Designing a minibinder for a phosphodiesterase GAF domain

The target is the GAF domain of the cGMP-specific 3',5'-cyclic phosphodiesterase from Drosophila mojavensis.

Target sequence: DIDVLCHKILVNVGLLTHADRGSLFLAKGTPNNRYLVAKLFDVTQTTALKDAVTRARAEEIIIPFGIGIAGMVAQTKQMINIKEAYKDARFNCEIDLKTGYTTNAILCMPICNYEGDIIGVAQIINKTNGCMEFDEHDVEIFRRYLTFCGIGI

Starting binder sequence: MSPRERYNRRKIREAIVELSDLLLEMVRSPDPGAVYREALRLAEGYRRYFPPKLFRFLIRYLREFYRFVQ

In silico complex, binder last:
């Protein structure tokens, strides 16, 4: 099941990168109107699959390619790794305001199939181990897991 | 998609789910080589469900992941 796969990936990546939570978006739409839809949203180490799916559905998060951090990653296929989200003009703080969560560090990467086509975007936010940003080791772990995830999607 | 293709896709996804846990173990284990060999055995058991090109990609990926962990 795709939900099971995506949840497993986000939980395992979170453990290895010491990320507070993660989200996964799938690419949808036509070539002239591409957008991301949240498949799993705000998955933590203790978030059950059912709750993550329910949250993604309830938030109804749709992000046009090119808009925001995730949309930019989808458009360009280039990762974005930032330390202070609120200082980055691309960051949309609307969800933080609704939920009371404060996003600081963001590592956002494209999910591509083995042929190189964009099929989604994943994002992990905030460090839980005292570090203030995602380092190169985190980036490499995330990249490799998303390559792997792309095989299963 | 044919029934066979749908079945194979499901089996591939099962393999990826199981392998994801082995990748986590490979990073955390005092003996990553043992975990890597287990991952190869698991992947081989799923070979027949993969298009040949995708299976070669998976095997290369596992080898490169093992190198990264060391």
């Amino acid at each position: 099941d795709i939900d099971v796969l995506c949840h497993k990936i986000l939980v395992n990546v979170g453990l290895l990168t010491h990320a507070d939570r993660g989200s996964l978006f799938l690419a949808k739409g036509t070539p002239n109107n591409r957008y991301l839809v949240a498949k799993l949203f705000d998955v933590t180490q203790t978030t059950a699959l059912k709750d993550a799916v329910t949250r993604a559905r309830a938030e109804e998060i749709i992000i046009p390619f090119g808009i925001g951090i995730a949309g930019m990653v989808a458009q360009t296929k280039q990762m974005i790794n930032i330390k202070e989200a609120y200082k980055d003009a691309r960051f949309n703080c609307e969800i933080d305001l609704k939920t009371g969560y404060t996003t600081n560090a963001i590592l956002c990467m494209p999910i591509c199939n083995y042929e190189g086509d964009i099929i989604g975007v994943a994002q992990i936010i905030n460090k839980t181990n005292g570090c203030m940003e995602f380092d190169e080791h985190d980036v490499e772990i995330f990249r490799r897991y998303l390559t792997f995830c792309g095989i299963g999607i | 998609m044919s029934p066979r293709e749908r079945y194979n896709r499901r089996k591939i996804r099962e393999a990826i789910v199981e392998l994801s846990d082995l990748l986590l173990e490979m990073v955390r284990s005092p003996d990553p080589g043992a975990v890597y060999r287990e991952a190869l055995r698991l992947a081989e058991g799923y070979r027949r469900y993969f298009p040949p090109k995708l299976f070669r990609f998976l095997i290369r990926y596992l080898r490169e992941f093992y190198r990264f962990v060391q």

Every structure and every effect on binding described here is computed rather than measured.

How does the F55W variant stack up on binding against the starting design, our template? Roughly level, by prediction. Position 55 is on the binder's third helix, and neither phenylalanine nor tryptophan keeps up a contact with the target there, so the larger ring probably has nothing to add. The template stays as it is.

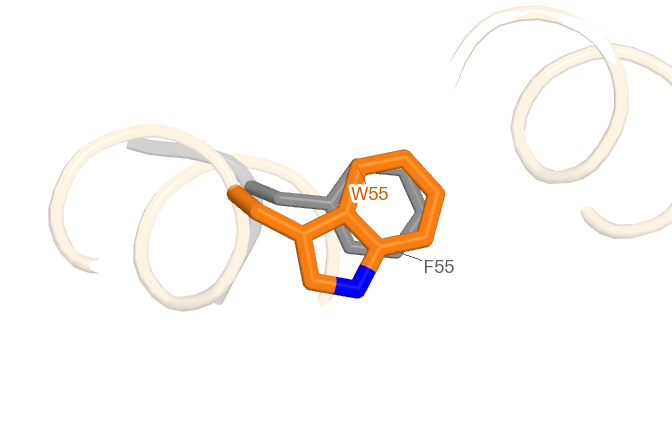
F55W, with the old side chain in gray and the new in orange; target residues, blue in close-ups, are too distant to be drawn here. The close-ups each come from a single predicted structure, whose polar contacts are dashed; the text counts only contacts that most of the models share.

Does the I16W variant hold on to the target more tightly? Seemingly not; its predicted grip loosens greatly. I16, on the binder's first helix, nestles among the target's L5, F148, I151 and G152. Tryptophan keeps these neighbors and adds a hydrogen bond to the backbone of F148, but binder R13 loses target L5, and binder L54 loses target Y114. The bulky ring may fit this nonpolar patch only by shifting its surroundings.

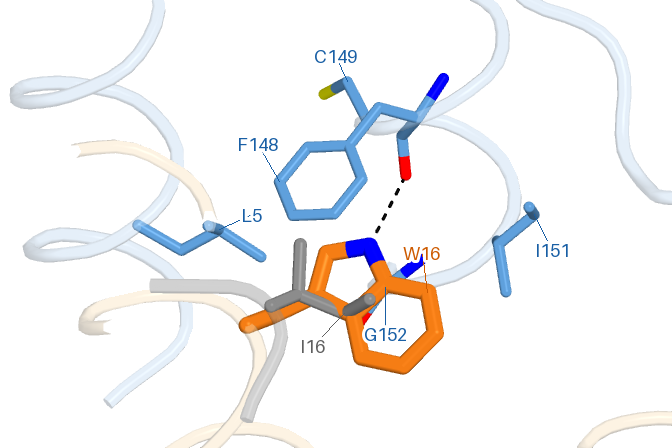
I16W with target residues L5, F148, C149, I151 and G152.

The L24Q variant and the template bind about equally: true or false? False; the variant is predicted to bind worse. L24, on the binder's first helix, rests against target N12 and L16, and its backbone hydrogen-bonds to target Y145. Glutamine keeps the neighbors but loses the bond, while binder K53 and Y61 part from target Y114 and R144, respectively. These losses may matter more than polarity itself.

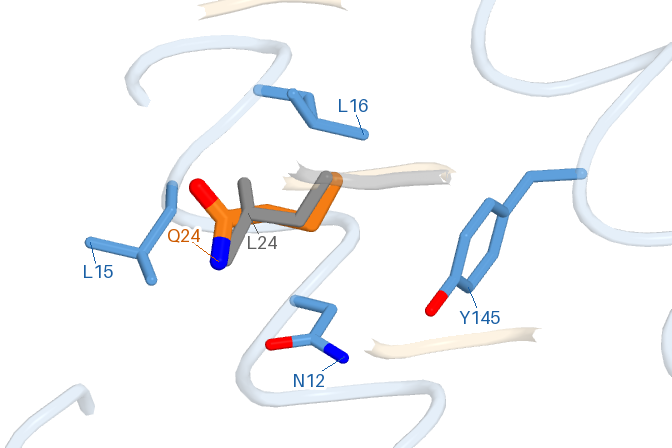
L24Q with target residues N12, L15, L16 and Y145.

Where does L24I stand against the template? Behind it in predicted binding. Isoleucine touches target N12, L16 and Y145, but the backbone hydrogen bond to Y145 disappears again, as does a bond from binder S20 to target N12. Isoleucine is as greasy as leucine but branches closer to the backbone, which may change how the helix sits.

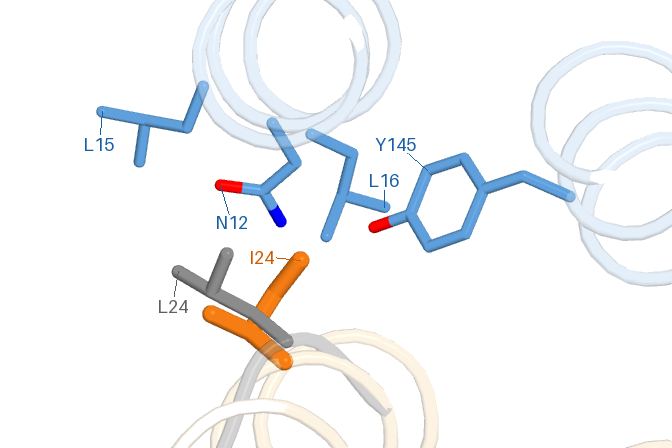
L24I with target residues N12, L15, L16 and Y145.

Does L54F give the binder a firmer hold? Apparently not; the modelled hold is far weaker. From the binder's third helix, L54 spans target Y114 and I151, whereas phenylalanine reaches only I151. Binder R13 also loses target L5, and S20 a hydrogen bond to target N12. A flat, rigid ring seems a poor match for the space leucine fills.

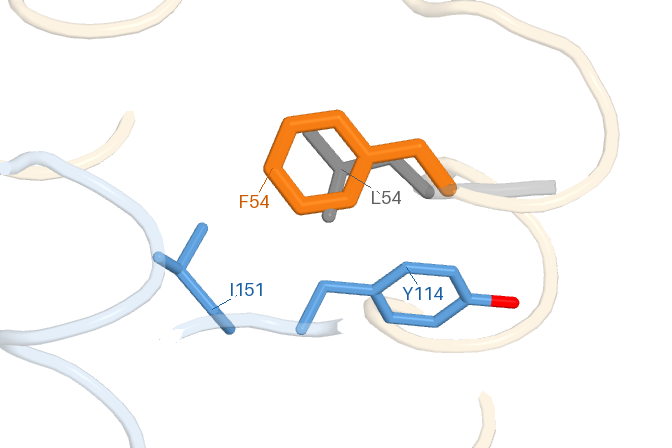
L54F with target residues Y114 and I151.

True or false: the L24Y variant binds about as well as the template? True, as computed, and the template is unchanged. Tyrosine retains leucine's contacts with target N12 and L16, adds L15, and preserves the backbone hydrogen bond to Y145. Both weaker variants at this position lack that bond, which suggests that keeping it matters more than side-chain size.

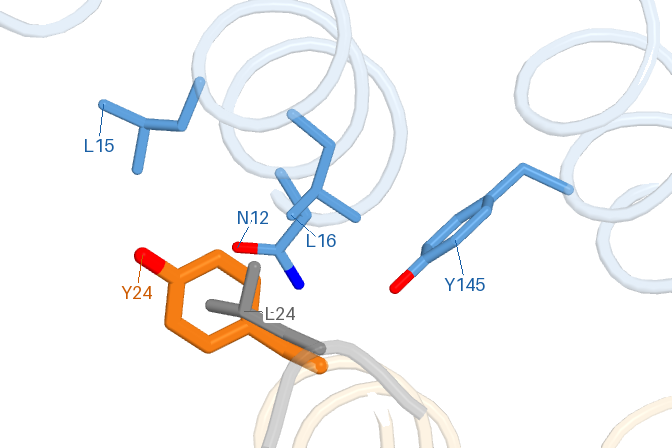
L24Y with target residues N12, L15, L16 and Y145.

How does R28L compare with the template on binding? Far ahead of it, by prediction. R28, on the binder's first helix, only grazes target L15 and L16, and leucine makes no lasting contact in this model. Binder R13 even loses target L5, so the contacts do not explain the gain. Removing a charge beside the target's leucines may help. The R28L variant becomes the template.

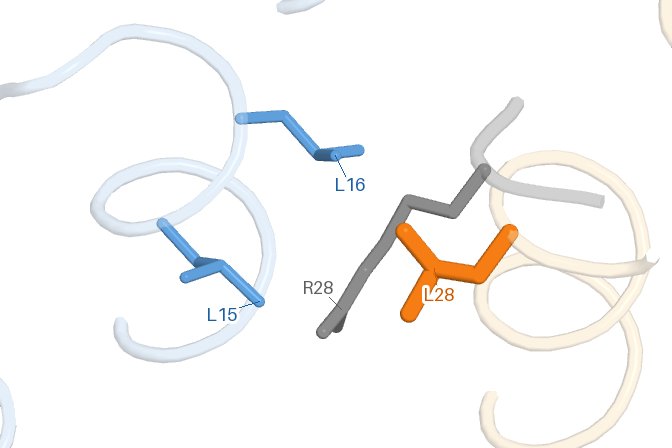
R28L with target residues L15 and L16.

Does adding R47K tighten the new template's grip? Seemingly not; the predicted grip stays similar, and the replacement is not kept. Position 47 lies on the binder's second helix, where neither arginine nor lysine steadily engages the target. Trading one positive side chain for another there presumably changes little at the interface.

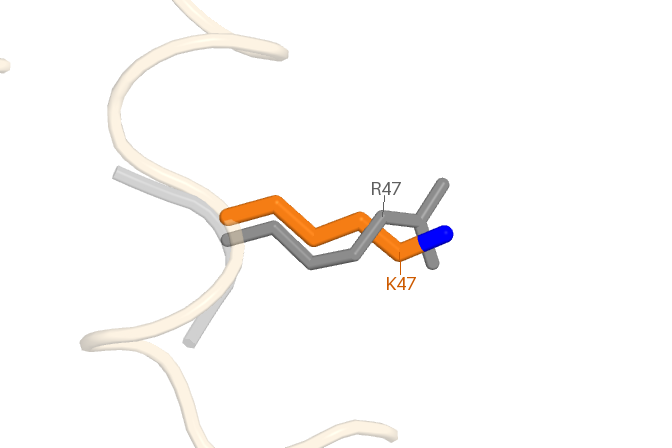
R47K, with no target residue near enough to be drawn.

The F57M variant and the template bind about equally: true or false? False; the variant is expected to bind far worse. F57, on the binder's third helix, lies across target Y114, T147 and I151, and methionine keeps only Y114. Binder I16 also loses target G152, and hydrogen bonds gained by binder S20 and D21 do not make up the difference. A slender chain apparently cannot cover what the broad ring does.

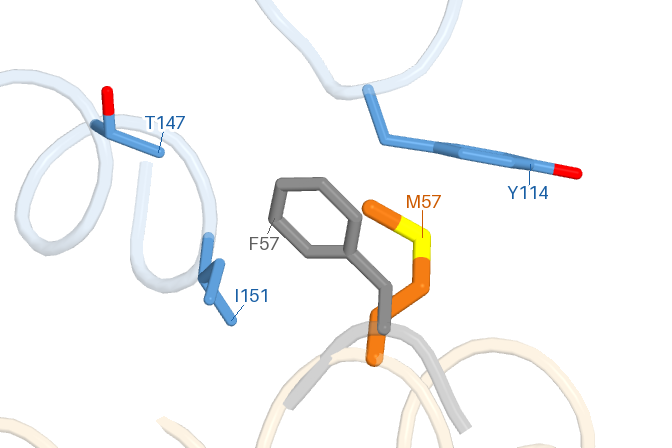
F57M with target residues Y114, T147 and I151.

How does L58Q fare against the template? Roughly level in computed binding, so the template stands. L58, on the binder's third helix, just brushes target F148 and I151. Glutamine settles more closely against both, while binder F65 loses target Y145 and the first helix gains contacts. The position seems to tolerate a polar side chain, though closer contact brings no clear benefit.

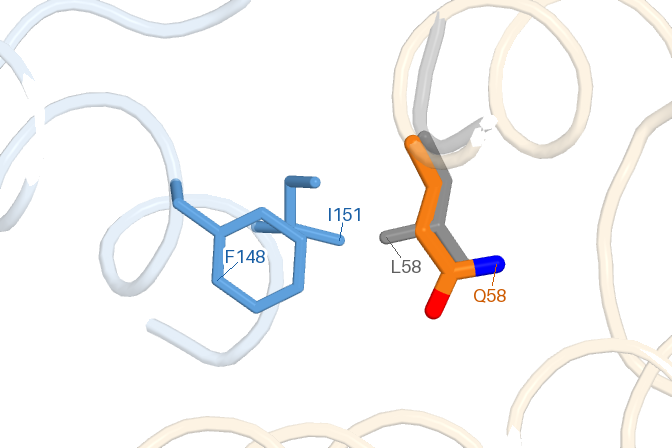
L58Q with target residues F148 and I151.

Does the F50W variant cling to the target more tightly? Seemingly not; its predicted grip loosens. F50 sits in a binder loop, barely within reach of target I151. Tryptophan makes fuller contact with I151, and binder S20 gains backbone hydrogen bonds, but binder I16 loses target G152. Extra bulk in the loop may disturb the fit next door.

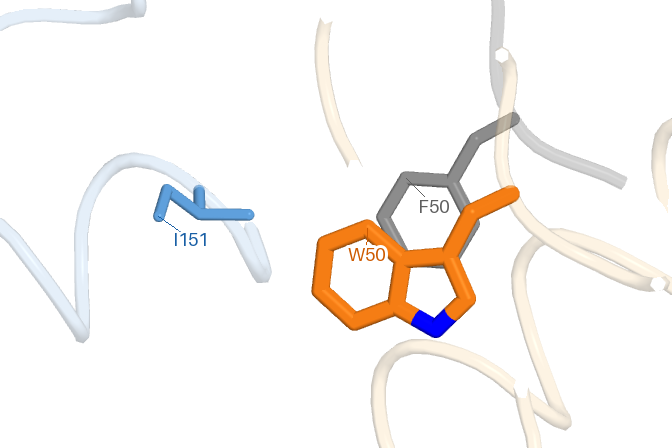
F50W with target residue I151.

Is it true that L23M leaves binding about the same? No; predicted binding is far worse. In the template, L23 on the binder's first helix leans on target F148. Methionine touches both F148 and Y145, and binder S20 and D21 gain hydrogen bonds, although binder I16 again loses target G152. The contacts hardly account for so large a drop; perhaps compact leucine supports the interface better than a flexible chain.

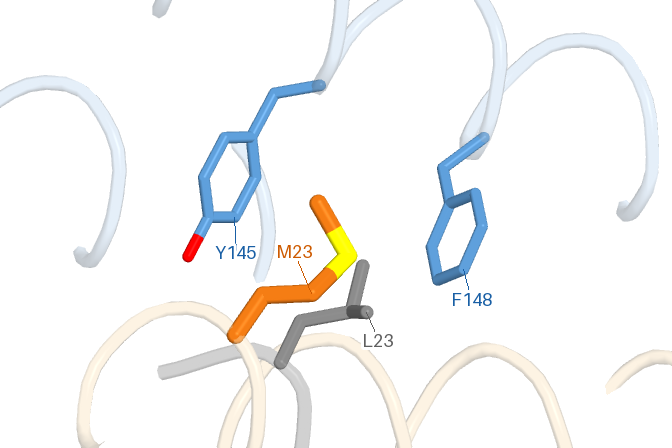
L23M with target residues Y145 and F148.

How does the I16P variant stack up against the template? Far behind it in modelled binding. Proline stays near target L5, F148 and G152 but gives up I151. Binder R9 loses its hydrogen bond to the backbone of target I153, and binder R13 leaves target D1 and I2. Proline lacks the amide hydrogen that a helix relies on, so it probably distorts this stretch of the first helix.

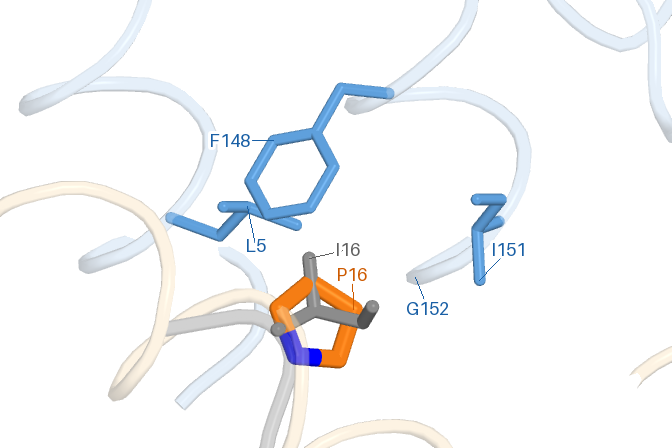
I16P with target residues L5, F148, I151 and G152.

Does F65K strengthen the hold on the target? Apparently not; the predicted hold weakens sharply. F65, on the binder's third helix, lies against target R144 and Y145, and lysine scarcely reaches either. The replacement removes an aromatic surface and puts a positive charge near an arginine, and either could explain the loss.

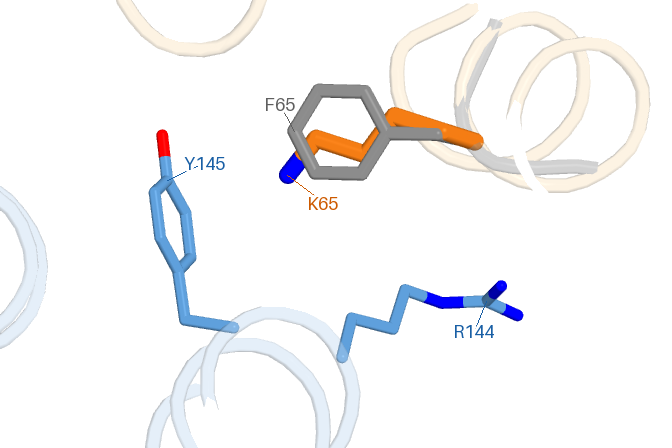
F65K with target residues R144 and Y145.

True or false: the K53L variant and the template bind about equally? False; the variant is computed to bind far worse. K53, on the binder's third helix, rests on target Y114, which leucine only skims. Lysine's long chain can lie along an aromatic ring and bring its charge close to the face, and leucine may simply fall short.

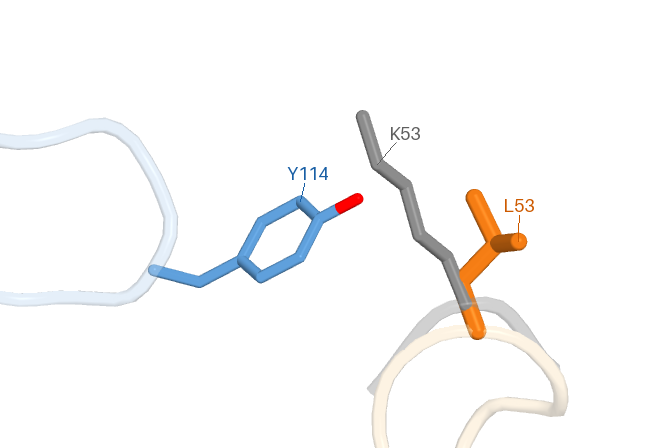
K53L with target residue Y114.

Where does Y61E land relative to the template? Ahead of it in predicted binding. Y61, on the binder's third helix, contacts target R144, T147 and F148 and hydrogen-bonds to the backbone of R144. Glutamate keeps only T147 and F148. Binder L19 loses target F148, but binder R13 regains target L5, and the backbone of S20 bonds to target N12 and Y145. The smaller residue may let the first helix settle, and its charge may suit R144, though no salt bridge appears. This variant becomes the template.

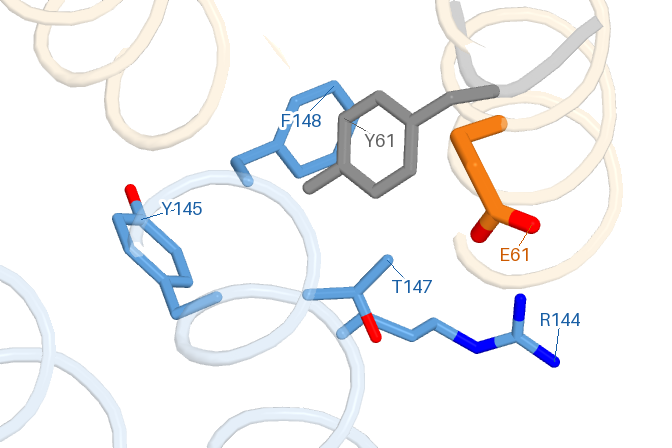
Y61E with target residues R144, Y145, T147 and F148.

Does the L24R variant hold on more tightly than this template? Seemingly not; its predicted grip stays similar, and leucine remains. Arginine preserves the contacts with target N12, L15 and L16 and the backbone hydrogen bond to Y145, and adds a hydrogen bond to N12. Its long hydrocarbon stem probably stands in for leucine, and as with tyrosine, a level result accompanies an intact bond to Y145.

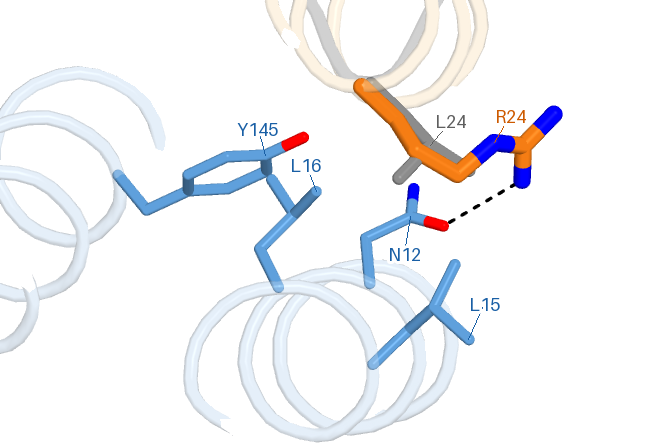
L24R with target residues N12, L15, L16 and Y145.

The best design overall carries R28L and Y61E. It is predicted to bind far better than the starting design, with a confidently modelled interface in which binder L28 now touches target L16.

Final binder sequence: MSPRERYNRRKIREAIVELSDLLLEMVLSPDPGAVYREALRLAEGYRRYFPPKLFRFLIRELREFYRFVQ

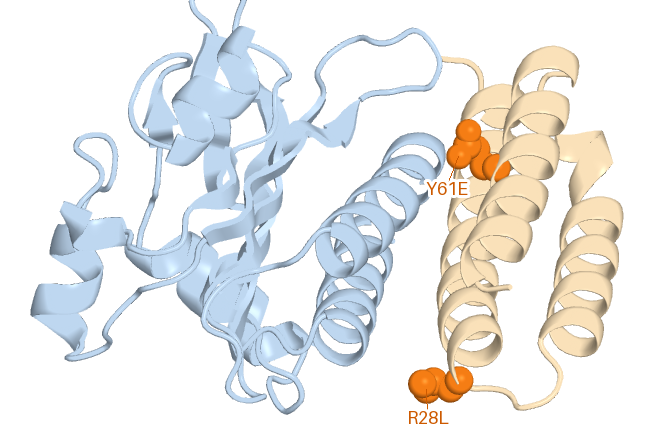
The final complex, with the target in pale blue, the binder in pale orange and the side chains changed by R28L and Y61E as orange spheres.

So what does this target want from a binder? The predictions favor a closely fitted, mostly nonpolar face built from the first and third helices. On the binder's first helix, that means isoleucine at 16 against target L5, F148, I151 and G152, leucine at 23 beside target F148, and leucine over arginine at 28 near target L16. Position 24 accepts leucine, tyrosine or arginine, all of which keep the backbone bond to target Y145. Binder R13, S20 and D21 supply polar contacts, including a salt bridge from D21 to target K8, though no variant tests them directly.

On the third helix, the predictions favor lysine at 53, leucine at 54 and phenylalanine at 57 around target Y114, glutamate over tyrosine at 61 beside target T147 and F148, and phenylalanine at 65 against target R144 and Y145. They count against added ring bulk at 16, 50 and 54, proline at 16, methionine at 23 or 57, glutamine or isoleucine at 24, leucine at 53 and lysine at 65. In these models, a side chain's shape and charge appear to matter more than whether it adds another contact.